The target is a WYL domain-containing protein from an Actinomycetota bacterium: MRSAVQKLSAVLGEGEVSAVEVALGPADPRILQVLQQAAGASSVLALSYFSYGRDQATDREVDPYSVLSREGHWYLLAYCHLMEAERLFRVDRVQKAELTGDSFDPPDLISQVGATLSGTSRSVELIGPESISWVADAYPYDVFEQNPDGTVRLVLPVTATPWLERLLLRLDPSTVATDGLSGESLNRVRSAAAQRILNRYLPR

The starting binder is a nanobody: DVQLQESGGGLVQAGGSLRLSCAASGSTSGIDTMGWWRQAPGKEREFVARILDLGITRLADSVKGRFTISIDSAENTLALQMNRLKPEDTAVYYCFAVSDSKYWGQGTQVTVSS

Predicted complex (target, then binder):
Amino acid sequence: MRSAVQKLSAVLGEGEVSAVEVALGPADPRILQVLQQAAGASSVLALSYFSYGRDQATDREVDPYSVLSREGHWYLLAYCHLMEAERLFRVDRVQKAELTGDSFDPPDLISQVGATLSGTSRSVELIGPESISWVADAYPYDVFEQNPDGTVRLVLPVTATPWLERLLLRLDPSTVATDGLSGESLNRVRSAAAQRILNRYLPR
Amino acid sequence: DVQLQESGGGLVQAGGSLRLSCAASGSTSGIDTMGWWRQAPGKEREFVARILDLGITRLADSVKGRFTISIDSAENTLALQMNRLKPEDTAVYYCFAVSDSKYWGQGTQVTVSS
Repeated sequence: MRSAVQKLSAVLGEGEVSAVEVALGPADPRILQVLQQAAGASSVLALSYFSYGRDQATDREVDPYSVLSREGHWYLLAYCHLMEAERLFRVDRVQKAELTGDSFDPPDLISQVGATLSGTSRSVELIGPESISWVADAYPYDVFEQNPDGTVRLVLPVTATPWLERLLLRLDPSTVATDGLSGESLNRVRSAAAQRILNRYLPR
Repeated sequence: DVQLQESGGGLVQAGGSLRLSCAASGSTSGIDTMGWWRQAPGKEREFVARILDLGITRLADSVKGRFTISIDSAENTLALQMNRLKPEDTAVYYCFAVSDSKYWGQGTQVTVSS
């Protein structure tokens, strides 16, 4: 008999893919690595980017300041040459990122923004099969370890409950998730979130 | 299209305070950045402050500690609280917003008398 999590996965994969998958999809690791490299080196990037409400990417040059994570998404904080303004780009909407060979002088505030965002007090601990290792490629983490029994351990900063619930629904069901501050199990949170979404999308 | 309407400008004595507001209307759901620029007579435009979609703020060094930028969620408006105003803060203040286009308000005059 299928669990509520398995039923939800089928519904989300079928009926809500375009909206939900964009909002919760992991970042492409290759793009993320290029963005992080360029921000660290103060190198100008050429981006192909899907703006909100458009189906085609458009091109721009940016001065990448910092790569950051909030609410389950990766963002690039950058100065956009086209708009002549600092912008917050969703990394999951970046189609292409290429170094231009040019450099820029970074503003002093980049380190303050990064420190502020990385200093959250809430975290989640995940212990599960090696198959959950994709989480470390998709989201910022404080800890990634291989346990002697072949499981992996991840500790992630959490800034919002809704993205935590969506993350938990995408993990292998055998994954043990605990609140990093209280040590309390989050498996009941996962089951309740799955049941709420299942009730919303299925008859009865 | 986005329309921006500033308000709250005026004349104030040095050391006083003003609160500017900027209301955004139209196709606002794609906006990821809002902020303020100012232009004093005979000078180039000067960055004042901006706030990003996640509430991340940056202020120009010349106004840090005196000005605060925020979004009033009850009124869905951008605000600039300006405290301890100086004569050199005298300028036209322009609200801006950015999405796949850049939008500007008409400006509101702030005059700080000595």

The site centers on a target strand running from Glu84 to Leu88, with Met83 just before it. Leu68, Arg70, Tyr75 and Leu77 lie on other strands, Ser51 and Tyr52 in a loop, and Gln112 and Thr116 in a helical stretch. Numbering is sequential along each chain, with no antibody scheme. Every structure and binding effect described here is computed, not measured.

At the start, the binder's Asp32 in CDR1 forms a salt bridge with target Arg87, while Arg50 and Arg58 in CDR2 pair with target Glu86. CDR2 also supplies hydrophobic contacts, and CDR3 reaches the target's Met83, Arg87 and Arg54. Each variant is compared with its parent, the best design up to that point.

The short version for L54M/S99P/D100Q: likely much worse binding. The variant cannot be placed reliably on the target. In the parent, Leu54 rests against target Arg70, Tyr75 and Leu88, Ser99 makes a backbone hydrogen bond to Arg87, and Asp100 pairs with target Arg54. Proline constrains the backbone and glutamine removes a charge, but the three substitutions cannot be judged separately.

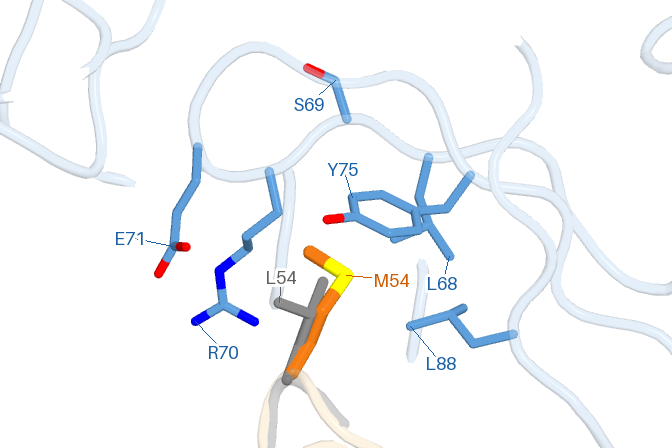
L54M laid onto the parent's pose near target Arg70, Tyr75 and Leu88, with the old side chain gray, the new one orange and target residues blue. The close-ups each come from a single predicted structure, whose polar contacts are dashed; the text follows the consensus of the predictions, so the two can differ.

Against the target, the D32E form is predicted to perform worse than the parent. Glutamate keeps the salt bridge with target Arg87, but the binder moves, losing Ile56's contact with Val113 and Ser99's backbone bond to Arg87. The extra methylene may preserve the charge pair at the expense of the fit elsewhere.

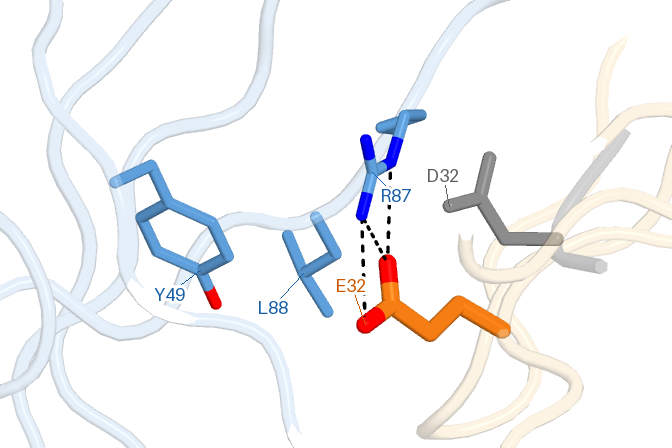
D32E beside target Tyr49, Arg87 and Leu88.

R58M in the binder is expected to weaken binding. Methionine lies against target Leu77, Glu86 and Val113 but cannot reproduce arginine's salt bridge with Glu86. As the binder resettles, its Leu59 gains a backbone bond to Gln112, and its Lys102 trades hydrogen bonds to the backbone of Met83 and Glu84 for a salt bridge with Glu84. These gains apparently do not cover the losses.

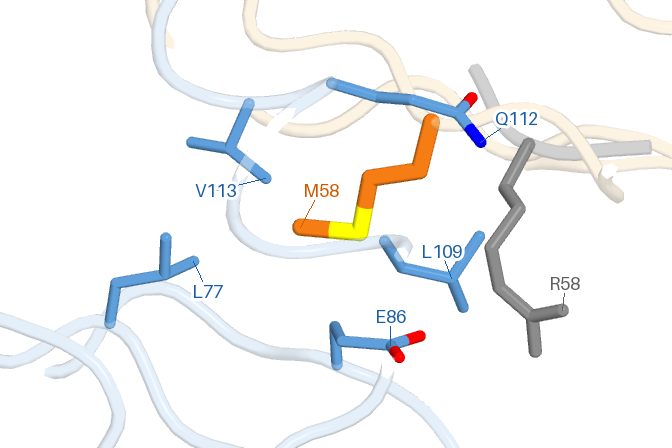
R58M among target Leu77, Glu86, Leu109, Gln112 and Val113.

For L52M/L54E/D100E, the predicted call is greatly reduced binding. No dependable binding mode emerges. The binder's Leu52 had touched target Leu77, and Asp100 had paired with target Arg54. Glu54 would bring a charge to the largely nonpolar surface of Tyr75 and Leu88, plausibly a cost even with Arg70 nearby, though either companion substitution could contribute.

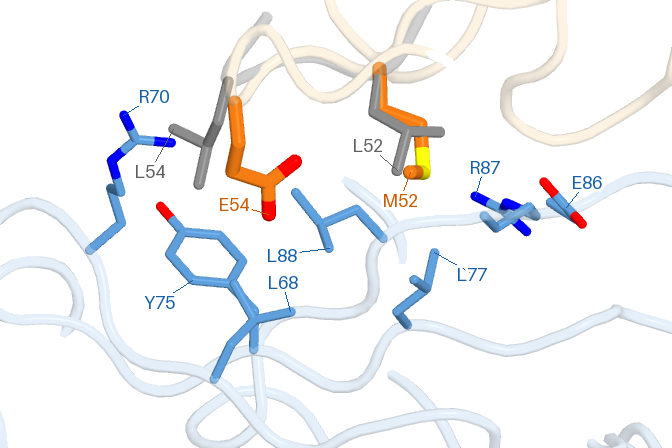
L54E and L52M laid onto the parent's pose, near target Arg70, Tyr75, Leu77 and Leu88.

The short version for S29A/D53S: likely better binding. In CDR1, Ala29 settles against target Tyr52, which serine only grazed. In CDR2, Asp53 had no consistent partner, and Ser53 brushes target Val5, Leu8 and Leu88. The binder's Asp32 also nestles against Arg87, while Ile56 leaves Val113. Better aromatic packing and removal of an unpaired charge near hydrophobic residues are both reasonable explanations. Both substitutions pass into the new parent.

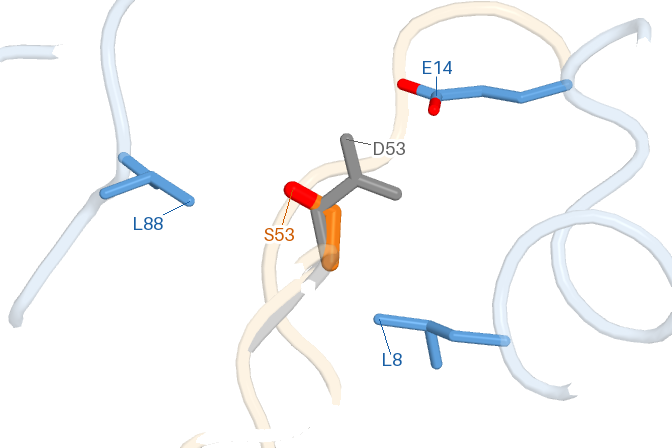
D53S near target Leu8, Glu14 and Leu88, with the old binder laid onto the new pose.

The T28D/R50V/S99I form is predicted to perform worse than this parent. Asp28 loses threonine's faint contact with target Leu12 and Gly13, and Val50 only skims Glu86, where arginine made a salt bridge. Ile99 keeps the backbone bond to Arg87. The binder shifts, parting Ala29 from target Tyr52 and Asp100 from target Arg54, although Asp100 and Ile56 find new partners. The missing charge pairs are plausible causes.

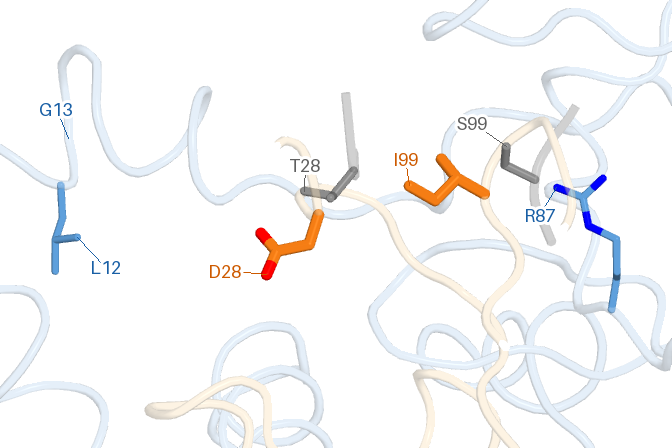
T28D and S99I with target Leu12, Gly13 and Arg87.

L54I in the binder is expected to strengthen binding. Isoleucine keeps leucine's contacts with target Arg70, Tyr75 and Leu88 and adds a backbone hydrogen bond to Arg70. In the adjusted pose, the binder's Asp100 gains a hydrogen bond to target Ser51 and a salt bridge with Arg60. The two side chains are isomers, so shape is the likely reason: branching nearer the backbone may seat CDR2 better. This variant becomes the parent.

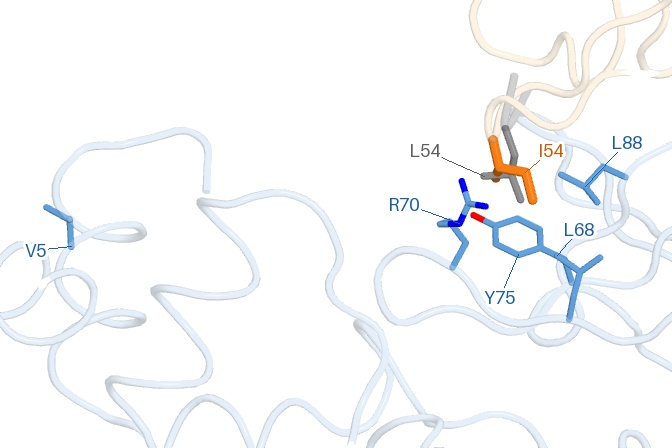
L54I against target Leu68, Arg70, Tyr75 and Leu88.

For D32T/R50H/R58Y, the predicted call is sharply reduced binding. The complex has no trustworthy arrangement. Together these substitutions remove Asp32's charge pairing with target Arg87 and both arginines that engage Glu86. Threonine, tyrosine and a mostly neutral histidine are poor replacements for full charges, so the central strand probably loses its electrostatic match.

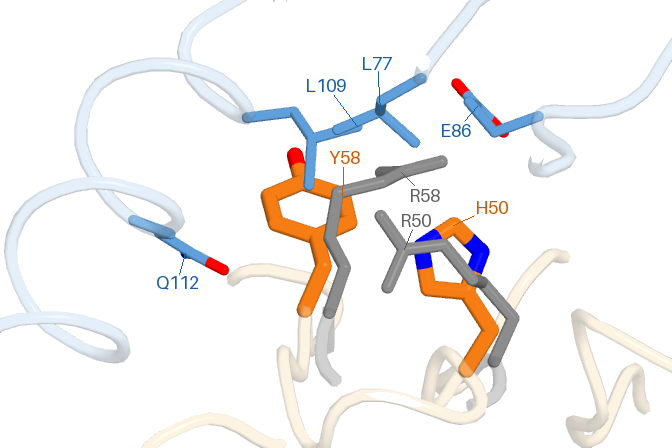
R58Y and R50H near target Leu77, Glu86, Leu109 and Gln112.

The short version for T33V/S99G/S101N: likely better binding. Thr33 in CDR1 had hydrogen-bonded to the backbone of target Glu86, whereas the similarly sized, nonpolar Val33 leans on Arg87. Gly99 retains the backbone bond to Arg87, and Asn101 is as marginal against Met83 as serine was. The binder repositions, and Asp100 gives up target Arg54 and Arg60 but now pairs with Arg87. A closer fit around Arg87 may explain the gain, though no single substitution can claim it. All three are carried forward.

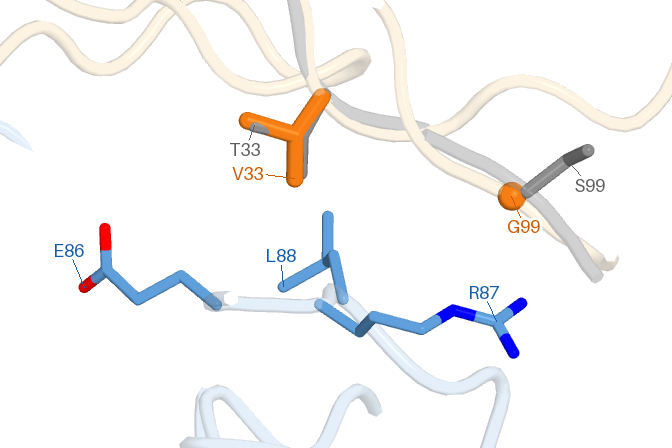
T33V and S99G by target Glu86, Arg87 and Leu88, with the old binder laid onto the new pose.

Against the target, the V33Y/R50A/D100I form is predicted to perform far worse than the parent. Its position cannot be established with confidence. Tyrosine may be too bulky where valine met target Arg87, alanine cannot pair with Glu86, and isoleucine can supply neither Asp100's hydrogen bond to Ser51 nor its salt bridge with Arg87.

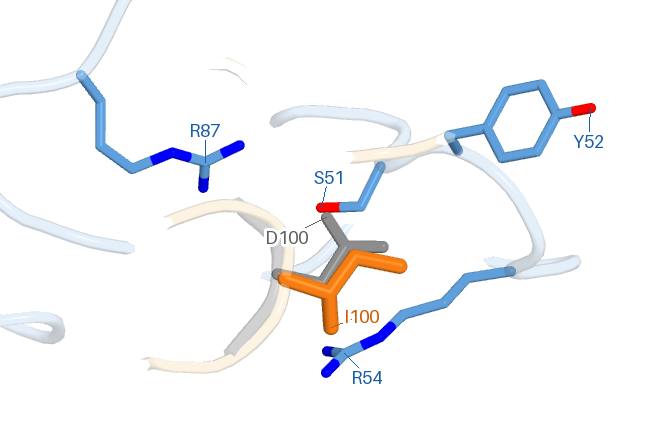
D100I laid onto the parent's pose near target Ser51, Tyr52, Arg54 and Arg87.

G30K/R58A in the binder is expected to weaken binding. Position 30 stays peripheral, exchanging a light touch on target Tyr52 for one on Gly53. Ala58 scarcely reaches Val113 and gives up arginine's hold on Glu86 and Gln112. The binder's Phe47 finds Leu109 in the altered pose, but Ala29 and Ile56 lose their partners. The result agrees with R58M, although Lys30 may share responsibility.

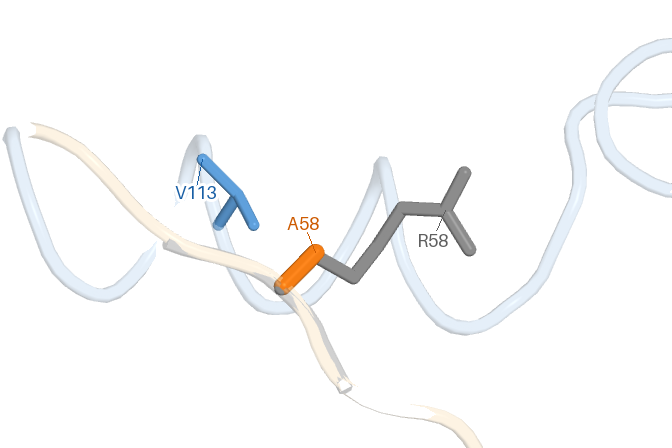
R58A near target Val113, with the old binder laid onto the new pose.

For I51L/R58Y, the predicted call is reduced binding. The binder's position 51 makes no lasting target contact with either side chain. Tyr58 lies against target Leu77, Leu109 and Ser111 as the binder moves, but the Glu86 salt bridge from this position is gone. Extra packing again seems a poor trade for the charge, though an indirect effect of Leu51 remains possible.

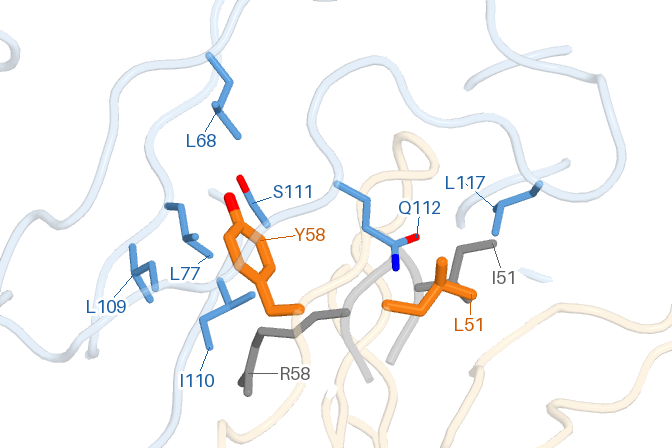
R58Y and I51L with target residues including Leu77, Leu109, Ser111 and Gln112.

The short version for D32E/I54L: likely much worse binding. The local contacts explain little, since Glu32 still engages target Arg87 and Leu88, and Leu54 keeps isoleucine's partners, including the bond to Arg70, while adding Leu68. The displaced binder does lose contact with target Tyr52, Thr116 and Gln112 through Ala29, Ile56 and Arg58. Both incoming residues fared worse in the earlier single comparisons, suggesting that small shape differences affect the whole fit.

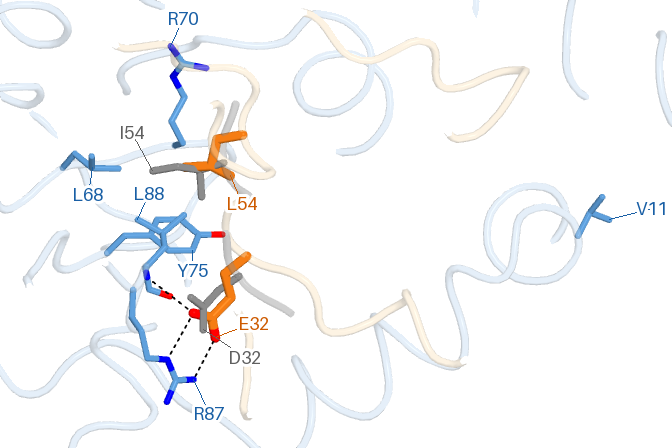
I54L and D32E with target Arg70, Tyr75, Arg87 and Leu88.

The D32S form is predicted to perform far worse than the parent. Serine still touches target Leu88 and hydrogen-bonds to its backbone, and Ile54 gains Leu68 as the binder shifts, but position 32 no longer forms a salt bridge with Arg87. This lone substitution is the clearest evidence that the charge matters. Read alongside D32E, it suggests that aspartate's length matters too.

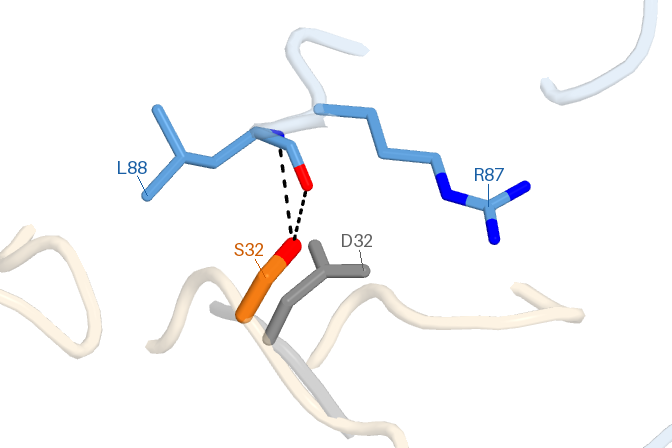
D32S beside target Arg87 and Leu88.

I56K in the binder is expected to weaken binding. Ile56 in CDR2 sits against target Thr116, while lysine makes only glancing contact with Leu68 and Val113. The binder moves and Arg58 loses Gln112. A flexible, charged side chain with no acidic partner probably suits this edge less than a compact hydrophobic one.

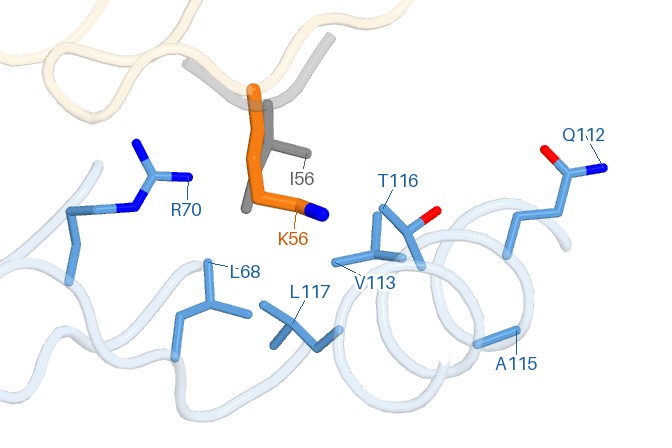
I56K near target Leu68, Val113 and Thr116.

For R50F/I51L, the predicted call is greatly reduced binding. Phe50 lies against target Glu86 without balancing its charge, and Leu51 again stays clear of the target. In the changed pose, contacts with target Tyr52, Thr116 and Gln112 disappear, and the binder's Asp61 approaches the like-charged target Asp108. Losing Arg50's salt bridge is the likeliest cause, although Arg50 is never replaced alone.

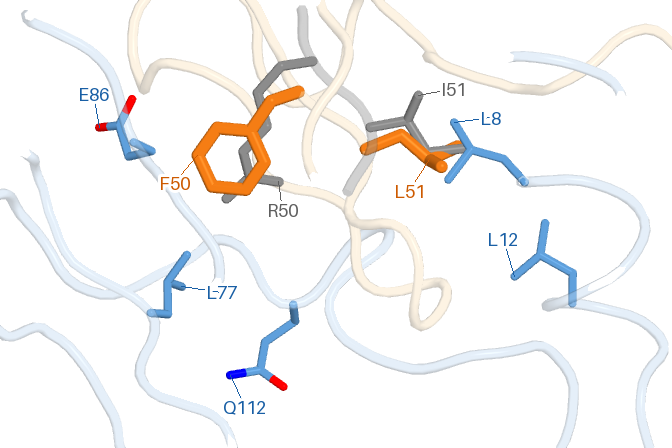
R50F and I51L with target residues including Leu77, Glu86 and Gln112.

The best design overall carries S29A/T33V/D53S/L54I/S99G/S101N. It is predicted to bind far better than the start, with a confidently modelled interface: DVQLQESGGGLVQAGGSLRLSCAASGSTAGIDVMGWWRQAPGKEREFVARILSIGITRLADSVKGRFTISIDSAENTLALQMNRLKPEDTAVYYCFAVGDNKYWGQGTQVTVSS

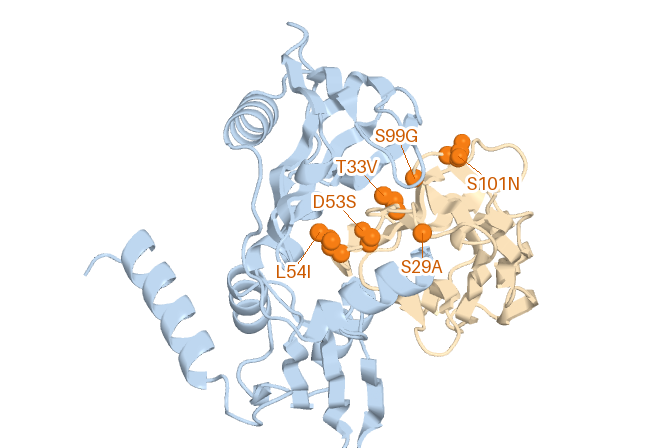
The final complex, with the target pale blue, the binder pale orange and side chains that differ from the start as orange spheres.

The predictions favor a binder that matches the neighboring charges of target Glu86 and Arg87. That means aspartate at binder position 32 and arginine at 58, both supported by single substitutions. Arg50 and Asp100 also look worth keeping, though they are only ever changed alongside other residues. Backbone hydrogen bonds from binder Gly99 to Arg87, and from Lys102 to the target's main chain at Met83 and Glu84, complete the polar contacts along this strand.

Around that core, the predictions favor compact hydrophobic side chains: isoleucine at binder position 54 against target Arg70, Tyr75 and Leu88, and isoleucine at 56 against Thr116. The binder's Leu52 covers Leu77 and Leu88, and Val98 covers Met83, Ala85 and Arg87. Ala29, Val33, Ser53, Gly99 and Asn101 belong to favorable combinations, with their individual contributions unresolved. The changes to avoid are trading the Glu86 salt bridges for packing, lengthening or neutralizing Asp32, and putting charge on the hydrophobic CDR2 contacts.